# Design review: a minibinder for a Leishmania major YjeF N-terminal domain

The target is the YjeF N-terminal domain of the bifunctional NAD(P)H-hydrate repair enzyme from Leishmania major. The site spans helices, strands and loops near both ends of the sequence shown.

Target sequence: LRDAEPAAAASENIDLSGLMERAGRAAYDVFANLYTSQKHWLILVGSGNNGGDGYVIARHAREAGKIVTVLRMPHSKPLPTEAASAQHAWKAVGGTESTMSPGAPLQLPADVDLIVDGLLGTGICGPPREQYADVIRHINGLPVPRVAIDIPSGLNAETGEAAGACVKADHTATFICLKPGLLTGQAKDYVGQLHYRSLGLEDWMTA

The binder has 68 residues in two helices.

Starting design: DKIIARIIFFINLFERQLKMLQEYYPKYSGDGDERRQIEDIIEEIEESIEKLTEKLEERIEEERRRNQ

All structures and outcomes here are model predictions, untested by experiment. Each variant changes binder residues in the current lead, initially the starting design, and is compared with it.

## Lys2 to Ile and Tyr24 to Phe

Lys2 has no steady contact, while Tyr24 touches target Leu183 and hydrogen-bonds to its backbone. The variant's predicted affinity is similar. Ile2 meets target Glu12 and Asn13, and Phe24 still touches Leu183 but lacks the hydroxyl for that bond. Neither change is kept.

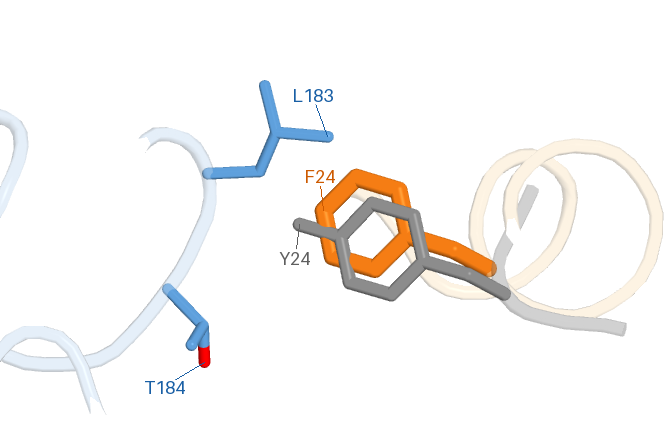
Tyr24 to Phe beside target Leu183 and Thr184, with the old side chain gray, the new one orange and target residues blue. The close-ups each come from a single predicted structure, whose polar contacts are dashed; the text follows the consensus of the predictions, so the two can differ.

## Tyr24 to Phe and Asp33 to Asn

Tyr24, bonded to target Leu183, now changes alongside Asp33, which has no regular partner. The binder's hold is expected to stay the same, and the lead stands. Phe24 retains the packing and Asn33 adds no contact, suggesting that the hydroxyl is dispensable.

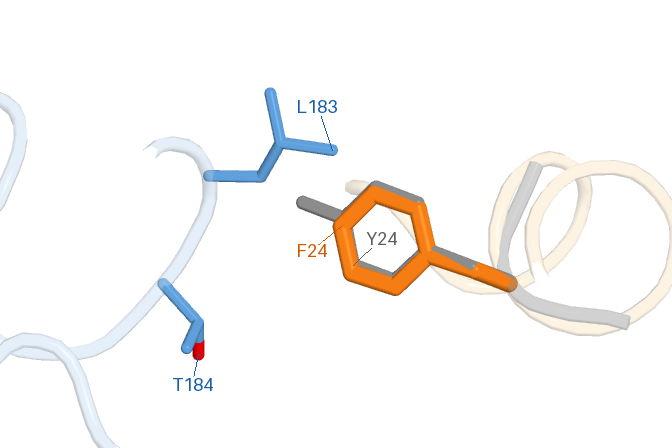
Tyr24 to Phe near target Leu183 and Thr184.

## Arg6 to Ser and Phe9 to Tyr

Arg6 touches target Ile14, Trp204 and Met205, bonding to the Met205 backbone. Phe9 lies against target Ala8, Ala9, Glu12 and Ile14. Predicted binding drops, and the pair is discarded. The binder shifts, with Ser6 bonding to target Asn13 and Tyr9 to target Arg2. These polar links may not repay the lost nonpolar packing.

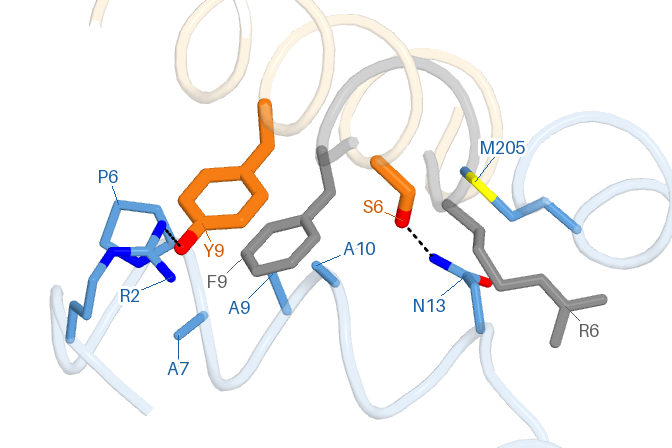
Arg6 to Ser and Phe9 to Tyr, with target residues including Arg2, Ala10, Asn13 and Met205.

## Phe9 to Tyr and Gln17 to Asn

Phe9 covers the patch around target Ala8, while Gln17 touches target Cys177 and bonds to the backbone of Ile176 and Leu178. Modelled affinity is similar, leaving the lead unchanged. Tyr9 moves to target Ala7 and Ala10. The shorter Asn17 keeps both backbone bonds and adds one to target Tyr196.

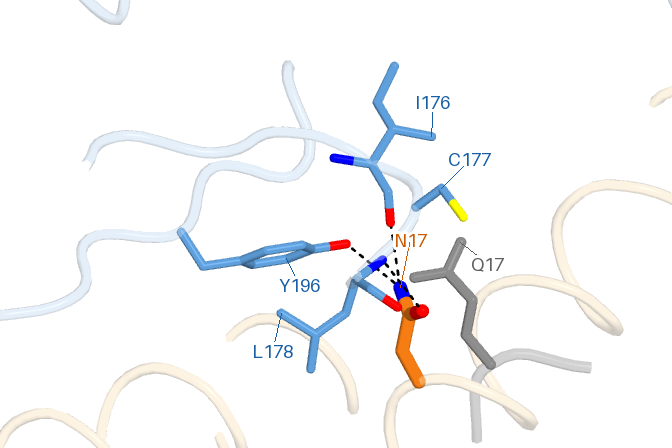
Gln17 to Asn among target Ile176, Cys177, Leu178 and Tyr196.

## Pro26 to Ala and Ser29 to Pro

Pro26 in the first helix and Ser29 in the connecting loop make no lasting target contact. The hold is predicted to remain as it is, so neither change stays. Both new residues also sit off the interface, which may explain the tolerance.

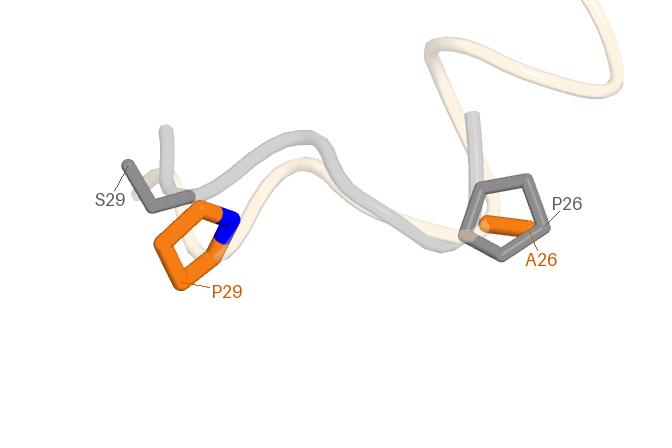
Pro26 to Ala and Ser29 to Pro, with no target residue close enough to draw.

## Lys2 to Ile and Glu34 to Met

Lys2 lacks a steady partner, and Glu34, in the second helix, forms a salt bridge with target Lys188. Predicted binding rises, making this the current lead. Ile2 rests on target Glu12, while Met34 finds no lasting contact. Ile2 brought no gain alongside Phe24, so Met34 may matter, though its contacts do not explain how.

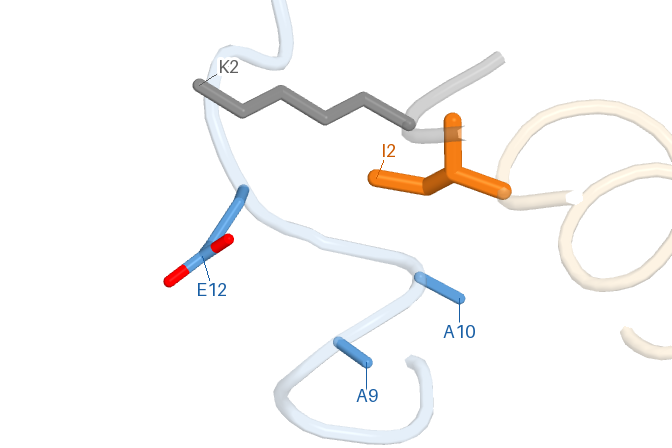
Lys2 to Ile near target Ala9, Ala10 and Glu12.

## Leu13 to Glu and Met20 to His

Leu13 touches target Cys177, and Met20 lies against target Leu178 and Pro180. Computed affinity is far lower, and the variant is dropped. Glu13 only grazes Cys177, and His20 keeps Pro180 alone. Placing charged or polar groups against this largely nonpolar loop probably costs hydration without supplying partners.

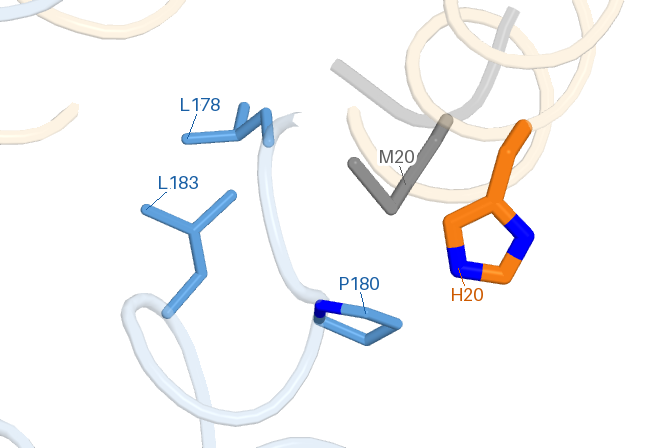
Met20 to His beside target Leu178, Pro180 and Leu183.

## Leu13 to Ile and Lys51 to Arg

Leu13 meets target Cys177, and Lys51 meets target Glu202. With both changed, the predicted hold is about the same, and the lead stands. Ile13 touches target Ala4 instead. Arg51 forms a salt bridge with Glu202, perhaps too exposed to water to add much.

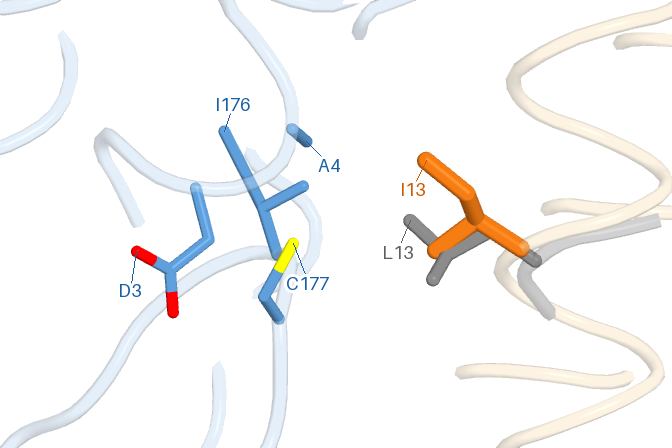
Leu13 to Ile with target Asp3, Ala4, Ile176 and Cys177.

## Phe10 to Val and Gln37 to Tyr

Phe10 nestles among target Ile176, Leu201 and Met205. Gln37 touches target Gln193 and bonds to the Leu194 backbone. Predicted binding drops sharply, and neither change survives. The binder cannot be placed reliably, so its new contacts are unknown. Valine may underfill the hydrophobic patch, or tyrosine may crowd the target strand.

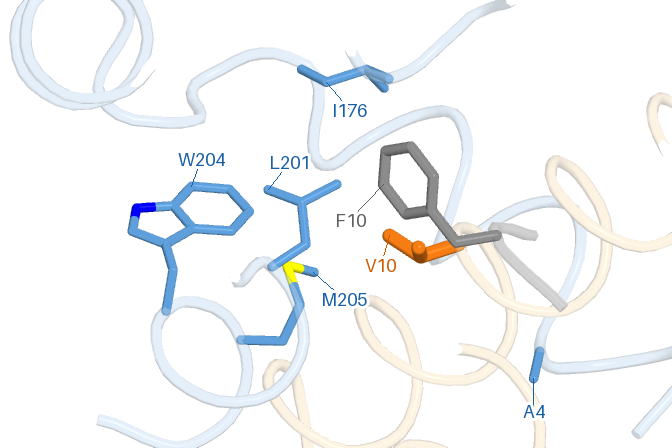
Phe10 to Val with target Ala4, Ile176, Leu201, Trp204 and Met205.

## Ile2 to Lys and Met34 to Ile

Ile2 rests on target Glu12, while Met34 has no steady partner. The variant's predicted affinity is lower, so it is set aside. Neither replacement makes a lasting contact. Lost packing at position 2 could contribute, as could isoleucine's weaker preference for helices compared with methionine.

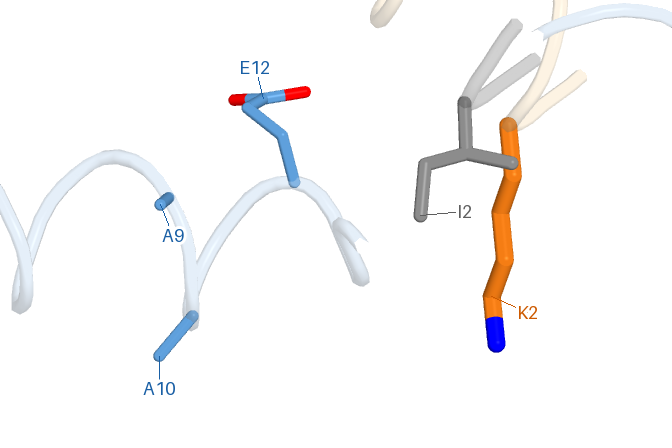
Ile2 to Lys near target Ala9, Ala10 and Glu12.

## Ile2 to Lys and Tyr24 to Leu

Ile2 contacts target Glu12, and Tyr24 now lies on target Leu183 and Thr184. The hold is expected to stay level, leaving the lead in place. Lys2 brushes target Asn13, and Leu24 still reaches Leu183. Losing Ile2 is tolerated here, hinting that position 34 matters more in the previous variant.

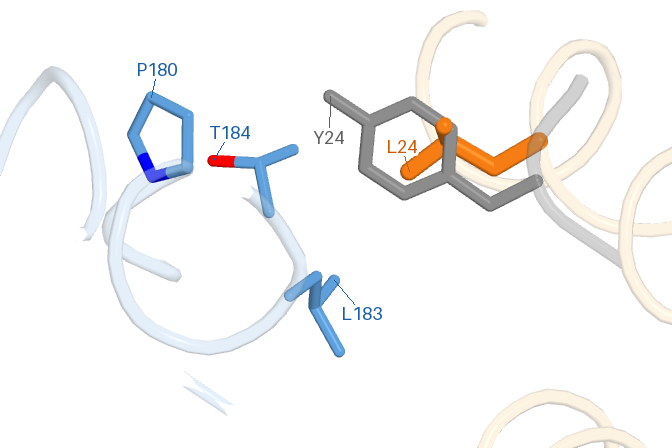
Tyr24 to Leu beside target Pro180, Leu183 and Thr184.

## Ile7 to Leu and Leu13 to Ile

Ile7 touches target Met205, and Leu13 touches target Cys177. Modelled binding rises slightly, and this becomes the current lead. Leu7 keeps Met205, while Ile13 skims target Leu1, Glu5, Ile176 and Cys177. Both changes preserve size and hydrophobicity, so a subtle improvement in fit is plausible, though neither is isolated.

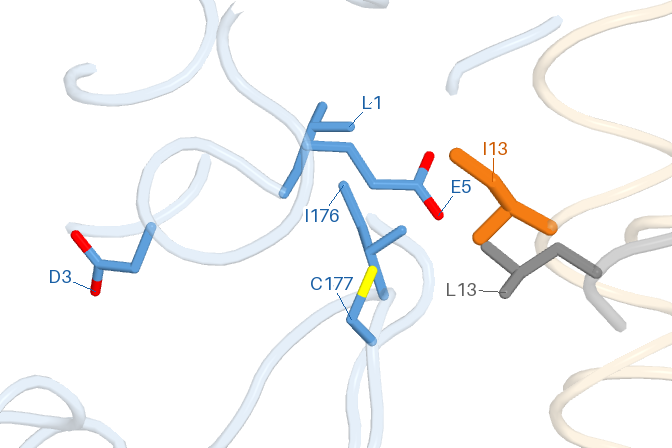
Leu13 to Ile with target Leu1, Asp3, Glu5, Ile176 and Cys177.

## Leu7 to Ile and Gln17 to Trp

Leu7 lies on target Met205, while Gln17 touches target Cys177 and bonds to the Leu178 backbone. Predicted affinity is far lower, and the lead stands. The binder shifts, bringing Ile7 to target Thr206. Trp17 presses against target Leu1, Cys177 and Leu178 without the bond. Its bulk and missing amide are the likelier cause, since earlier leads accommodate Ile7.

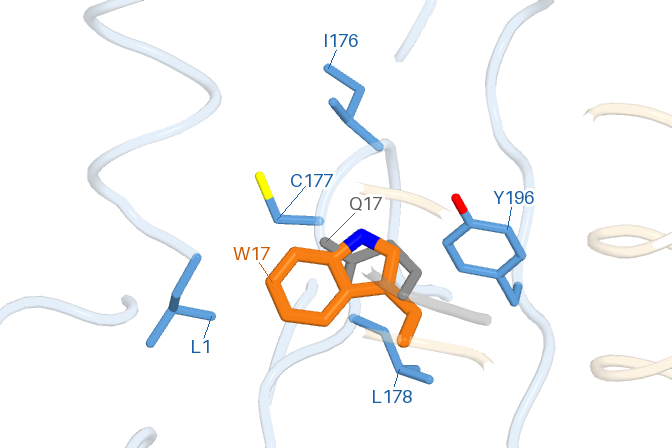
Gln17 to Trp among target Leu1, Ile176, Cys177, Leu178 and Tyr196.

## Arg6 to Thr and Gln37 to Leu

Arg6 now bonds to the backbone of target Glu12 and Asn13 and touches Met205. Gln37 bonds to the backbone of target Leu194. The computed hold is about the same, and neither change is adopted. Thr6 keeps Met205 and Leu37 lies against Leu194, so packing may compensate for the lost bonds.

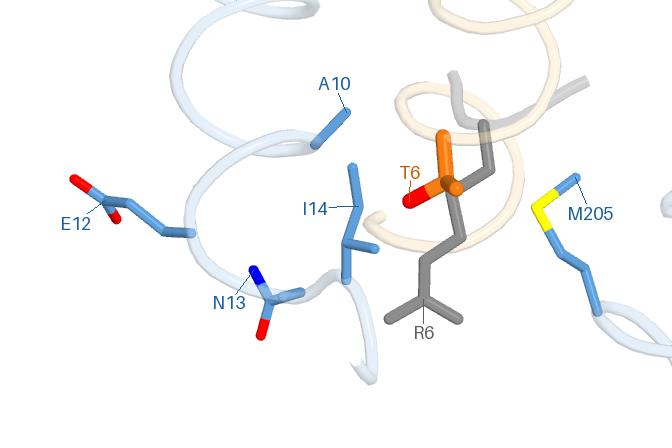
Arg6 to Thr near target Ala10, Glu12, Asn13, Ile14 and Met205.

## Arg6 to Tyr and Ile41 to Met

Arg6 spans target Glu12, Asn13 and Met205, and Ile41 sits on target Leu194 and Tyr196. Predicted binding drops, so the lead remains. Tyr6 bonds to the backbone of target Ala10 and Ser11, and Met41 additionally reaches target Leu178. Binder Phe9 loses target Leu1 and Ala8, suggesting that the new contacts disturb neighbouring ones.

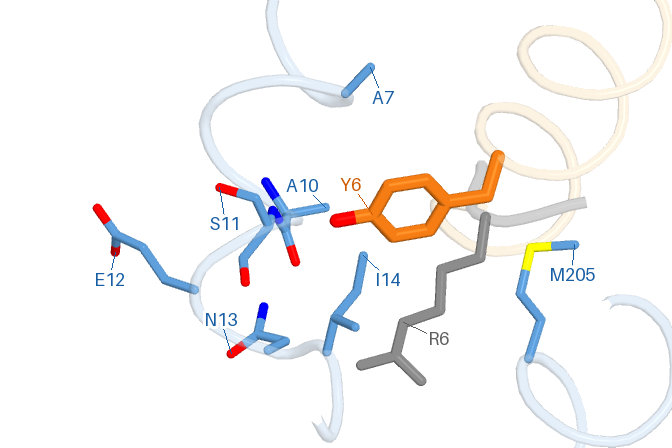
Arg6 to Tyr with target residues including Ala10, Ser11, Ile14 and Met205.

## Ile2 to Lys and Met34 to Glu

Ile2, on target Glu12, and Met34, without a steady partner, return to their starting identities. The hold is predicted to loosen, and the reversal is rejected. Lys2 makes only faint contact with target Asn13, as does Glu34 with target Lys188. This supports the Ile2 and Met34 pair without separating their contributions.

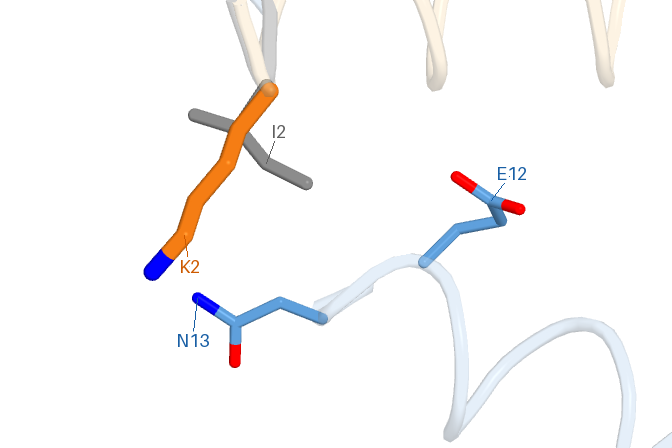
Ile2 to Lys beside target Glu12 and Asn13.

## Gln17 to Asn and Arg59 to Gln

Gln17 touches target Cys177 and bonds to the Leu178 backbone, while Arg59 has no regular contact. Predicted binding rises, and both changes are kept. Asn17 bonds to target Tyr196 and the backbone of Ile176 and Leu178, while Gln59 stays off the interface. The shorter amide may fit this loop better. However, it gives no gain alongside Tyr9 in the starting design, so its surroundings or Gln59 may also matter.

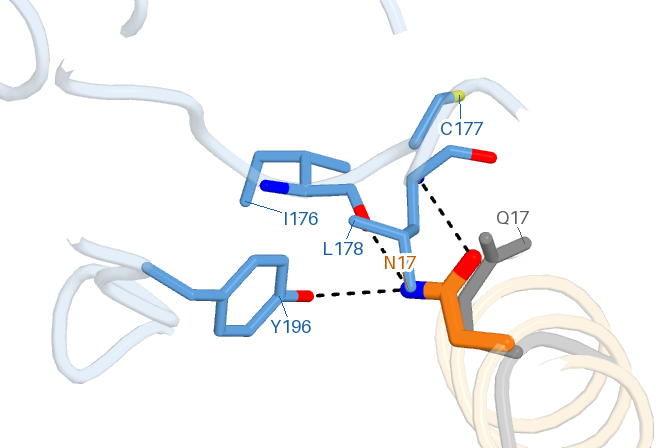
Gln17 to Asn with target Ile176, Cys177, Leu178 and Tyr196.

## The resulting design and what the target wants

The best design overall carries Lys2 to Ile, Ile7 to Leu, Leu13 to Ile, Gln17 to Asn, Glu34 to Met and Arg59 to Gln. Its interface is confidently modelled, and its predicted binding is far better than that of the starting design.

Final design: DIIIARLIFFINIFERNLKMLQEYYPKYSGDGDMRRQIEDIIEEIEESIEKLTEKLEEQIEEERRRNQ

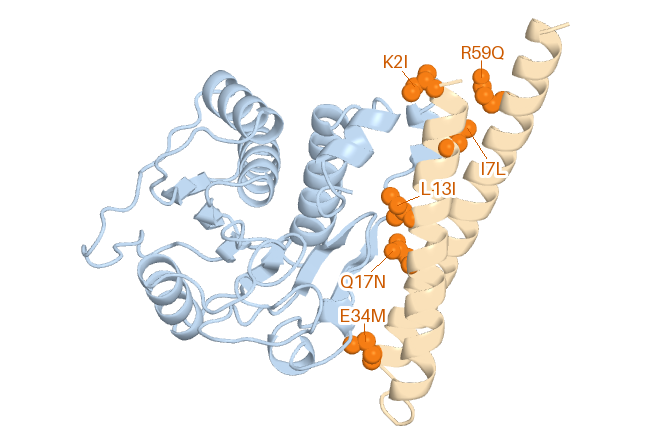
The whole final complex, with the target pale blue, the binder pale orange and side chains that differ from the start as orange spheres.

The predictions favor a hydrophobic face on the first helix. Binder Leu7, Phe10 and Phe14 together cover target Ile176, Leu201 and Met205, and binder Phe9 meets the target's N-terminal segment. Binder Ile13, Met20, Leu21 and Tyr24 follow the target from Ile176 to Thr184. Within this face, position 17 suits a compact amide that can bond to the target backbone. Position 24 also tolerates Phe or Leu.

On the second helix, binder Ile41 and Ile45 cover target Tyr196, binder Glu44 and Ser48 bond to target Ser198, and binder Lys51 pairs with target Glu202, though most of these positions are never varied. The predictions also favor keeping Ile2 and Met34 together, despite the latter's lack of steady contact.

They disfavor variants that put charged or polar residues at binder positions 13 and 20, place a bulky ring at 17, or shrink Phe10 while enlarging Gln37. Variants with Ser or Tyr at position 6 also fare worse, whereas Thr is tolerated. Every change is made as part of a pair, so these preferences for individual positions remain inferences.